# Binding a Flavobacterium lipoprotein with a minibinder

The target is a lipoprotein from Flavobacterium.

Target sequence: MKKTISIIATILILHSCSNDQEKIITGTLNPNFVSIINFQTASDIEIYKFIERIDSSAVKLNDTELKASSKFYHNLLKHKLIRFPSFNLKLKDNSEILIFIDKNHYRKIEKYDYSGSDTEYKVNIKLRYKEIEKDILLCDSILEMDIKKLK

Starting binder sequence: MDLRDLINEEMREFKDEVRQNDYTPDEIMELAKEYLRDLLSKVDSSGIGLVMQFMFKAASQAIKANFPAEYDGGGGSFDLRIFIFLFDILE

Here is the predicted structure of the unmutated complex.
């Protein structure tokens, strides 16, 4: 059986790895935007109660928006991202994206990620990320940070 | 007027009322529930989830904007509080 691992199987493995290359994006930190509930310090019981409540509401009401929200949080659980910090970037076209990041990398951003910081600082971030699921973006590394103090 | 226009109008009124008053966080949450009740009275069952999501975001943003130290220091606990408080209306 081991000798039956063919070039095709090897190609598929390499193809899968290479096709998931991380993307690079530049944006401005938006500390005032709220896109999701932050569970970073939530207990397991609080997370469980939230998930149970949004699931039951989505099913009971047969509601498309609540089902999409339920699926999003279940995907965060699946990938063990539910407790990860996250932050919002404003892109050049004024659209917003949400980026998940581990706590160690977040330490570089944390100082500036508070309400109203954009009156004191303009924080431009260039980062490498990958799309774990649709709409779930995980930062792999921060490539550049440009902090401009305003006034 | 379509559902998104109705919601956007109510969220604008909610934001203006919060901005023009010295409400505490608890008063903002109660106000959000009042606006939520009003919106829910004007939509059929297909609009409930959209209304809940918009009202949650508006309440969260209002508390973040007016009580940034308390909101940012809570590590997400405020958003969980708002979620539970607003979703209780569906019970």

The structures and effects on binding described here are a prediction model's presumably reasonable guesses, and none has been measured.

## Binder helix 5 and the target helix around R53

The first step makes S45G+L80I+F87L in the starting binder. S45, in helix 3, only grazes target D63. In helix 5, L80 rests on target I37, F39, E46 and F50, while F87 lies against target L66 and hydrogen-bonds through its backbone to target R53.

Predicted affinity is much higher, and this becomes the best design so far. I80 keeps its neighbours except I37, and L87 fits against target R53, S57 and L66. Binder F83 shifts from target R53 to I54, and binder I84 takes up contact with R53. The reshaped hydrophobic face may seat the helix better, though no single mutation can be credited.

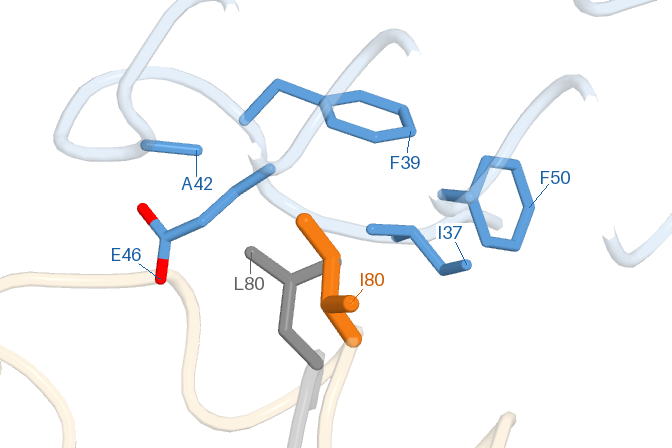
L80I is shown with the old side chain in gray, the new one in orange, and target I37, F39, A42, E46 and F50 in blue. Throughout, dashed lines are the polar contacts of just the one model drawn; the text follows the consensus of the predictions, so the two can differ.

E91Q changes the binder's C-terminal residue, which forms a salt bridge with target R53, hydrogen-bonds to S57 and leans on K60. Predicted binding is weaker, so E91 stays. The glutamine retains only a faint contact with target K60. Since the two side chains are nearly the same size, the likely cause is the loss of negative charge between two basic target residues.

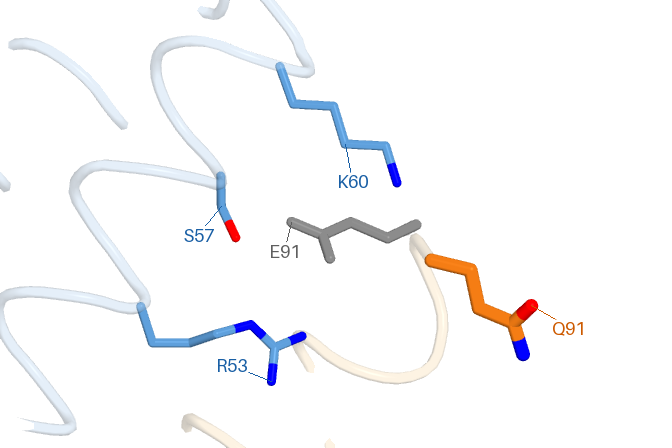
E91Q is shown beside target R53, S57 and K60.

F56L+D79H+E91A alters that glutamate along with two residues near target I37. Binder F56, in helix 3, covers target I36 and I37; binder D79, in helix 5, touches I37 and hydrogen-bonds to the backbone of target N38. Predicted affinity is far lower, and the set is dropped. The binder can no longer be placed reliably, so new contacts are unknown. Losing the E91 charge probably contributes, but the three effects cannot be separated.

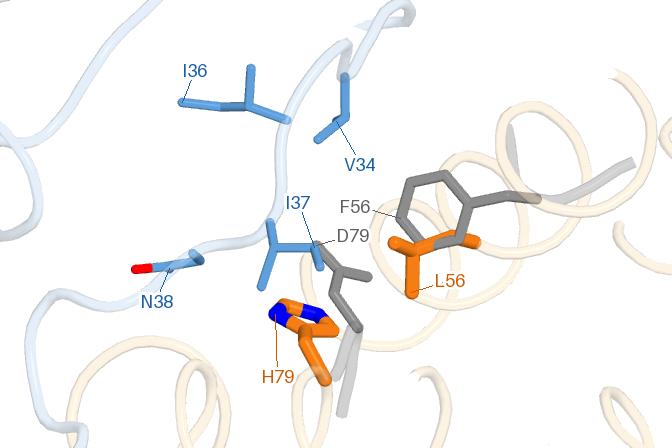
D79H and F56L appear with target V34, I36, I37 and N38.

## Binder helix 3 and the loop at position 76

L50A+Q53N+K64R changes lightly engaged residues of helix 3. L50 and Q53 brush target E65, and K64 just reaches target P31 and S115.

The result is stronger predicted binding, and all three mutations are carried forward. N53 now hydrogen-bonds to target E65, while A50 and R64 make only marginal contacts. The shorter amide may be better placed to meet the carboxylate, although this step does not isolate it.

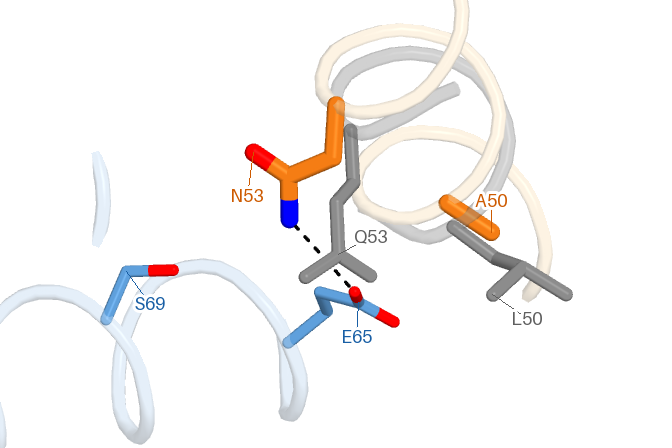
Q53N and L50A are drawn with target E65 and S69.

A65E replaces a helix 3 alanine that sits just within reach of target S115. Predicted affinity is lower than for the best design so far, and alanine is kept. The new glutamate skims target N32 and S115 without forming a hydrogen bond or salt bridge. It may pay a cost for bringing an unpaired charge to the rim of the interface.

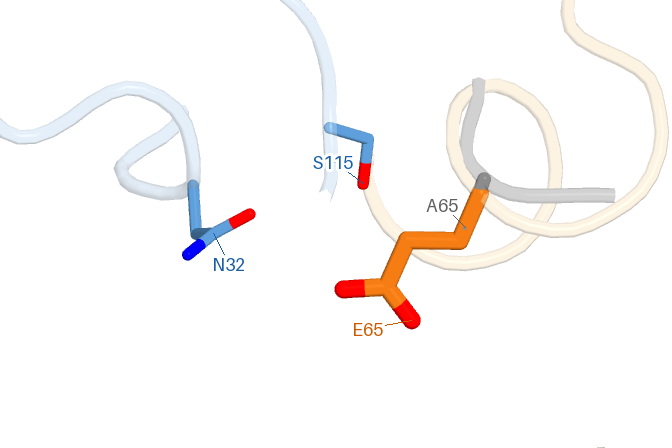
Binder mutation A65E is shown near target N32 and S115.

In S46K+K57S+G76S, the original S46 hardly meets target D63, K57 lies along target V34 and S35, and the backbone of loop residue G76 hydrogen-bonds to target T41.

Predicted binding is essentially unchanged, and none is adopted. K46 has no lasting partner, and binder S57 bonds to the backbone of target V34. S76 hydrogen-bonds to the target backbone at N38, Q40, T41 and A42. Meanwhile, binder N53 loses its bond to target E65, and binder I80 leaves target F50. Gains and losses may cancel, or the new bonds may be worth little.

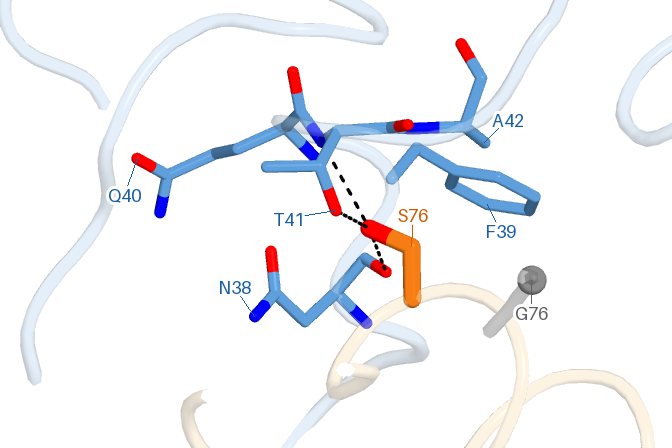
G76S is shown with target N38 through A42, with the old binder laid onto the new pose.

A50K+R64K+L90K places lysines where A50 grazes target E65, R64 grazes target S115, and L90, in helix 5, rests on target L61. This time predicted binding is much weaker, and the mutations are discarded.

K50 lies against target E65, K64 bonds to the backbone of target P31, and K90 still meets L61. Elsewhere, binder K57, G76 and I80 lose contacts with target V34, T41 and E46, respectively. A charged side chain against the hydrophobic L61 is a plausible cause, though the other lysines may share the blame.

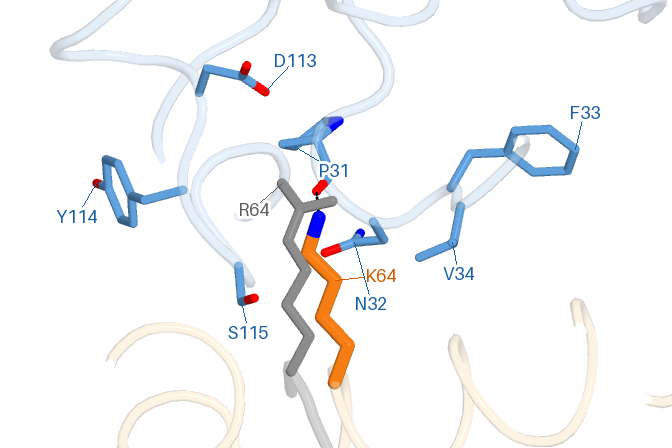
R64K is drawn among target P31 through V34 and D113 through S115.

## The length of binder helix 5

D79T+F83L+I84L changes three neighbours on helix 5. D79 contacts target I37 and the N38 backbone, F83 nestles among target I37, F50 and I54, and I84 touches target R53. Predicted affinity is much lower, so the best design so far stands. No dependable bound arrangement emerges. One possibility is that leucine cannot fill the hydrophobic space occupied by the F83 ring.

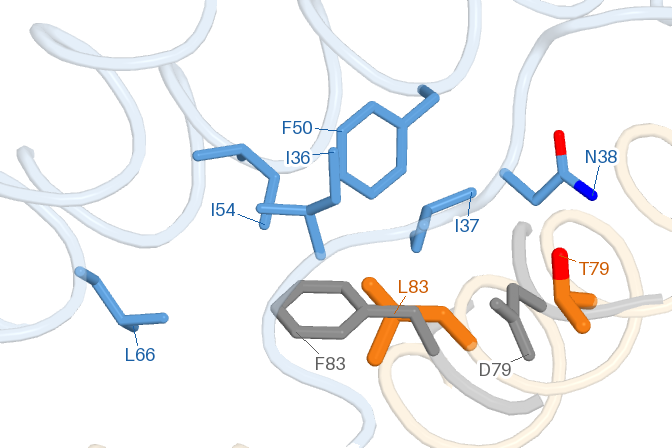
F83L and D79T appear with target I36, I37, N38, F50, I54 and L66.

L90I exchanges the leucine lying on target L61 for its isomer. Predicted affinity is higher, and the mutation is kept. I90 still rests on L61, while binder E91 adds a salt bridge to target K60 and binder L87 loses contact with target S57. Branching closer to the backbone may adjust the end of the helix, improving the neighbouring charge pairing while preserving a nonpolar contact.

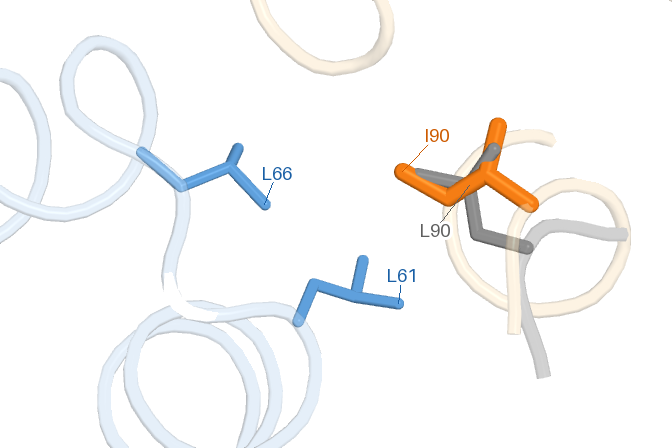
L90I is shown with target L61 and L66.

Next, D79T is made alone, replacing the aspartate that touches target I37 and bonds to the N38 backbone. Predicted binding stays about the same, and D79 is retained. Threonine makes both contacts too, so the charge seems dispensable here. This suggests that the earlier loss with D79T+F83L+I84L owes more to the changes at binder positions 83 and 84.

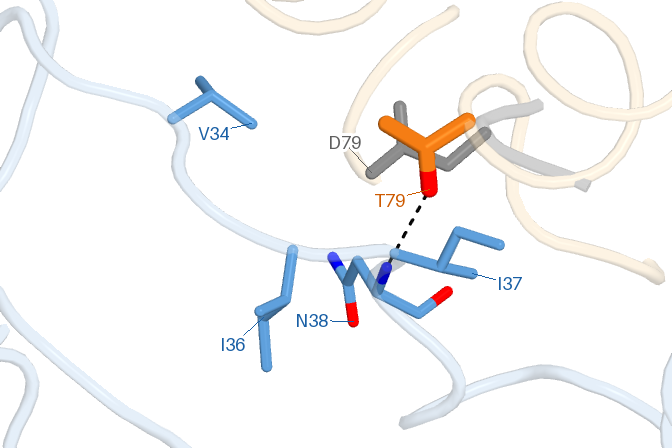
D79T is drawn beside target V34, I36, I37 and N38.

## The rim and the hydrophobic centre

I48K+G76S+E91Q spans three edges of the interface. I48, in helix 3, lightly touches target D63, and G76 bonds to target T41. E91 pairs with target R53 and K60 and hydrogen-bonds to S57.

Predicted binding is weaker, and the set is not kept. K48 remains peripheral, and S76 again bonds along the target loop. Q91 keeps a hydrogen bond to target S57 and touches L61, but loses the salt bridges. Given the earlier result for E91Q alone, the missing charge is the likeliest cause.

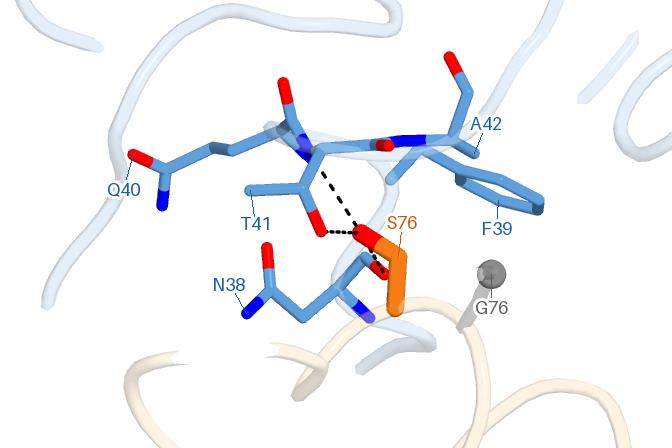
G76S appears against target N38 through A42, with the old binder superimposed on the new pose.

G76S by itself adds a side chain to the glycine whose backbone bonds to target T41. There is no appreciable change in predicted affinity, so glycine stays. Serine forms its hydrogen bonds to target N38, Q40, T41 and A42, but binder S77 gives up contacts with target N38, A42 and E46. One serine appears to take over from its neighbour, and polar groups that bond to the target must also give up bonds to water.

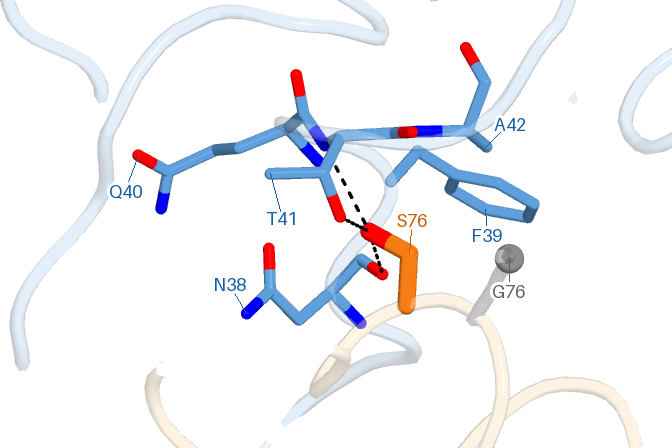
G76S is drawn with target N38, F39, Q40, T41 and A42, with the old binder overlaid on the new pose.

D79N+I84V+L87R returns to helix 5, where D79 meets target I37 and N38, I84 meets target R53, and L87 sits between target R53 and L66. Far weaker predicted binding follows, and the mutations are dropped. The complex is too uncertain to assign contacts. Arginine at position 87 is the main suspect, since it would put positive charge in a partly hydrophobic site beside the target's own arginine. Trimming I84 could also matter.

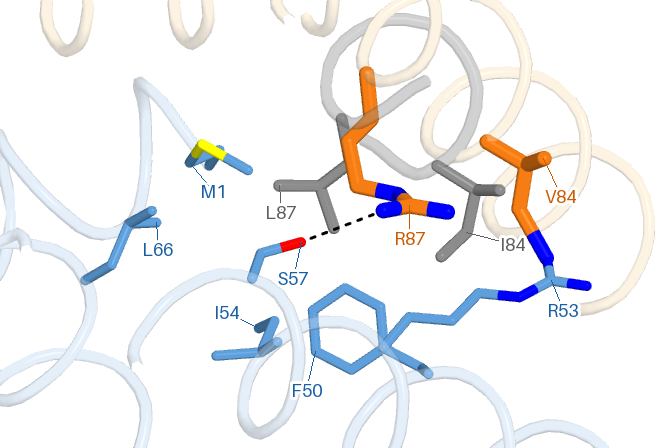
L87R and I84V are shown with target residues including F50, R53, I54, S57 and L66.

I48K alone replaces the isoleucine that skirts target D63. Predicted affinity is comparable to that of the best design so far, which is kept. The lysine also makes only glancing contact with D63 and forms no salt bridge. With I48K and G76S each neutral alone, E91Q best explains the loss when all three are combined.

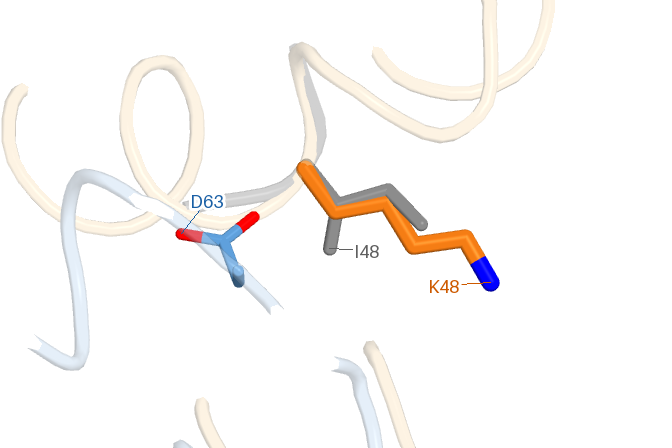
I48K is shown next to target D63.

## Binder helix 1, helix 3 and the C terminus

R4K changes a helix 1 residue with no persistent target contact. Predicted binding is about level, and R4 remains. The lysine likewise has no target partner, which probably explains the indifference. The salt bridge from binder E91 to target K60 disappears in this model, a hint that this particular pairing is not decisive and may not explain the gain from L90I.

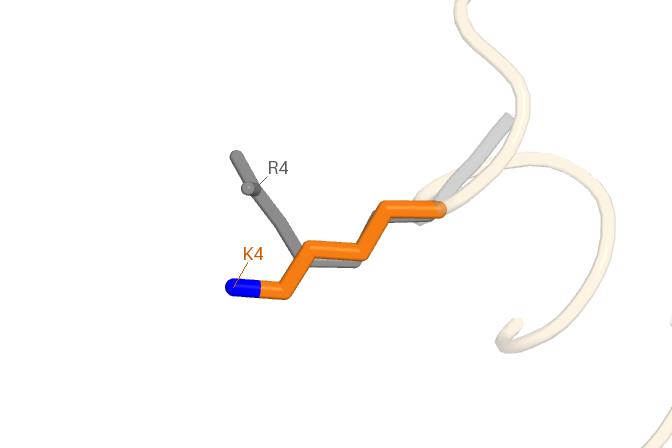
R4K is shown with no target residue close enough to draw.

N53R+I90W+E91Q alters three engaged residues. Binder N53 hydrogen-bonds to target E65 and S69, I90 rests on target L61, and E91 holds target R53, S57 and K60. Predicted affinity is far lower, and none is carried forward. The model finds no trustworthy placement for the binder. Beyond the cost already seen for E91Q, arginine and tryptophan may be too bulky for sites that accommodate asparagine and isoleucine.

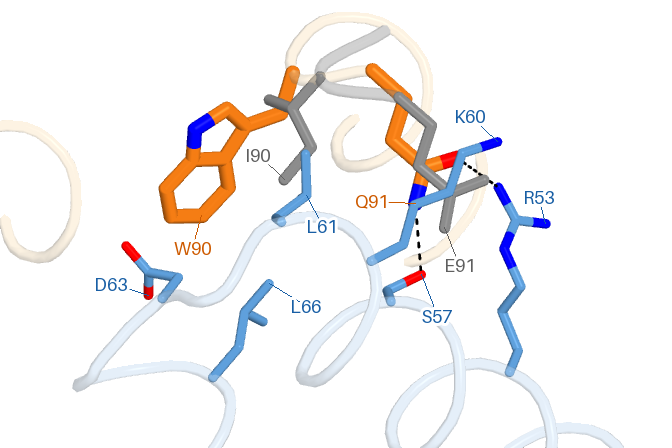
E91Q and I90W appear with target R53, S57, K60, L61, D63 and L66.

F56M replaces the helix 3 ring that covers target I36 and I37. Predicted binding is much weaker, so F56 stays. Methionine reaches I37 but no longer rests on I36. Binder R64 also leaves target V34, and binder S77 leaves target N38 and A42, although both find other hydrogen bonds. Hydrophobicity alone seems insufficient here: a broad, rigid ring probably spans the two isoleucines better than a flexible chain, which also fits the loss in the step containing F56L.

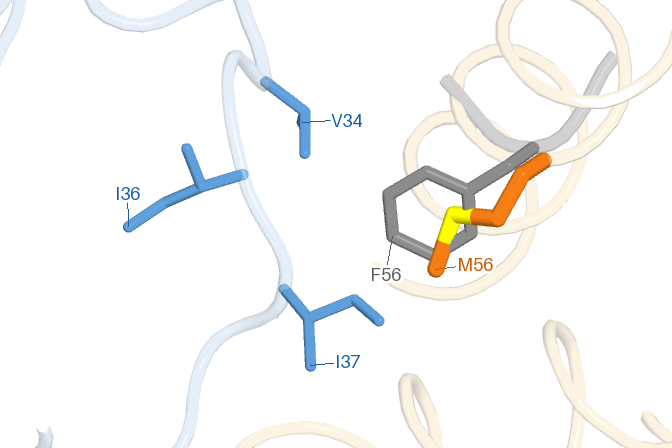
F56M is drawn with target V34, I36 and I37.

## The interface as a whole

The best design overall carries S45G+L50A+Q53N+K64R+L80I+F87L+L90I. Its predicted affinity is much higher than that of the starting binder, and its interface is modelled with confidence.

Final binder sequence: MDLRDLINEEMREFKDEVRQNDYTPDEIMELAKEYLRDLLSKVDGSGIGAVMNFMFKAASQAIRANFPAEYDGGGGSFDIRIFIFLLDIIE

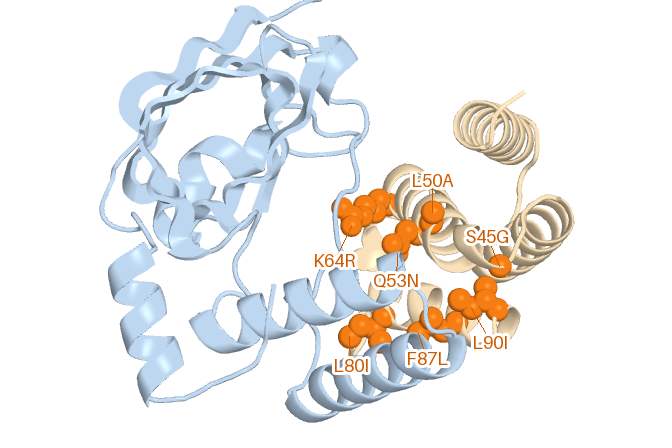
The whole final complex shows the target in pale blue and the binder in pale orange, with side chains that differ from the start as orange spheres.

The predictions favor a closely fitted hydrophobic face. Single mutations support phenylalanine at binder position 56, over target I36 and I37, and isoleucine at 90, against target L61. Combined mutations suggest, less directly, isoleucine at 80 against target F39 and F50, phenylalanine at 83 among target I37, F50 and I54, and the aliphatic I84 and L87 beside target R53.

Around this face, they favor a negative charge at binder position 91, near target R53 and K60, and probably a short amide at 53 for target E65 and S69. Binder position 79 accepts aspartate or threonine, and position 65 does better with alanine than glutamate.

The predictions argue against removing the F56 ring or neutralizing E91 and, more tentatively, against positive charge at binder positions 87 and 90 or bulky residues at 53 and 90. Extra hydrogen bonds from position 76 and a lysine at 48 bring no predicted gain in affinity.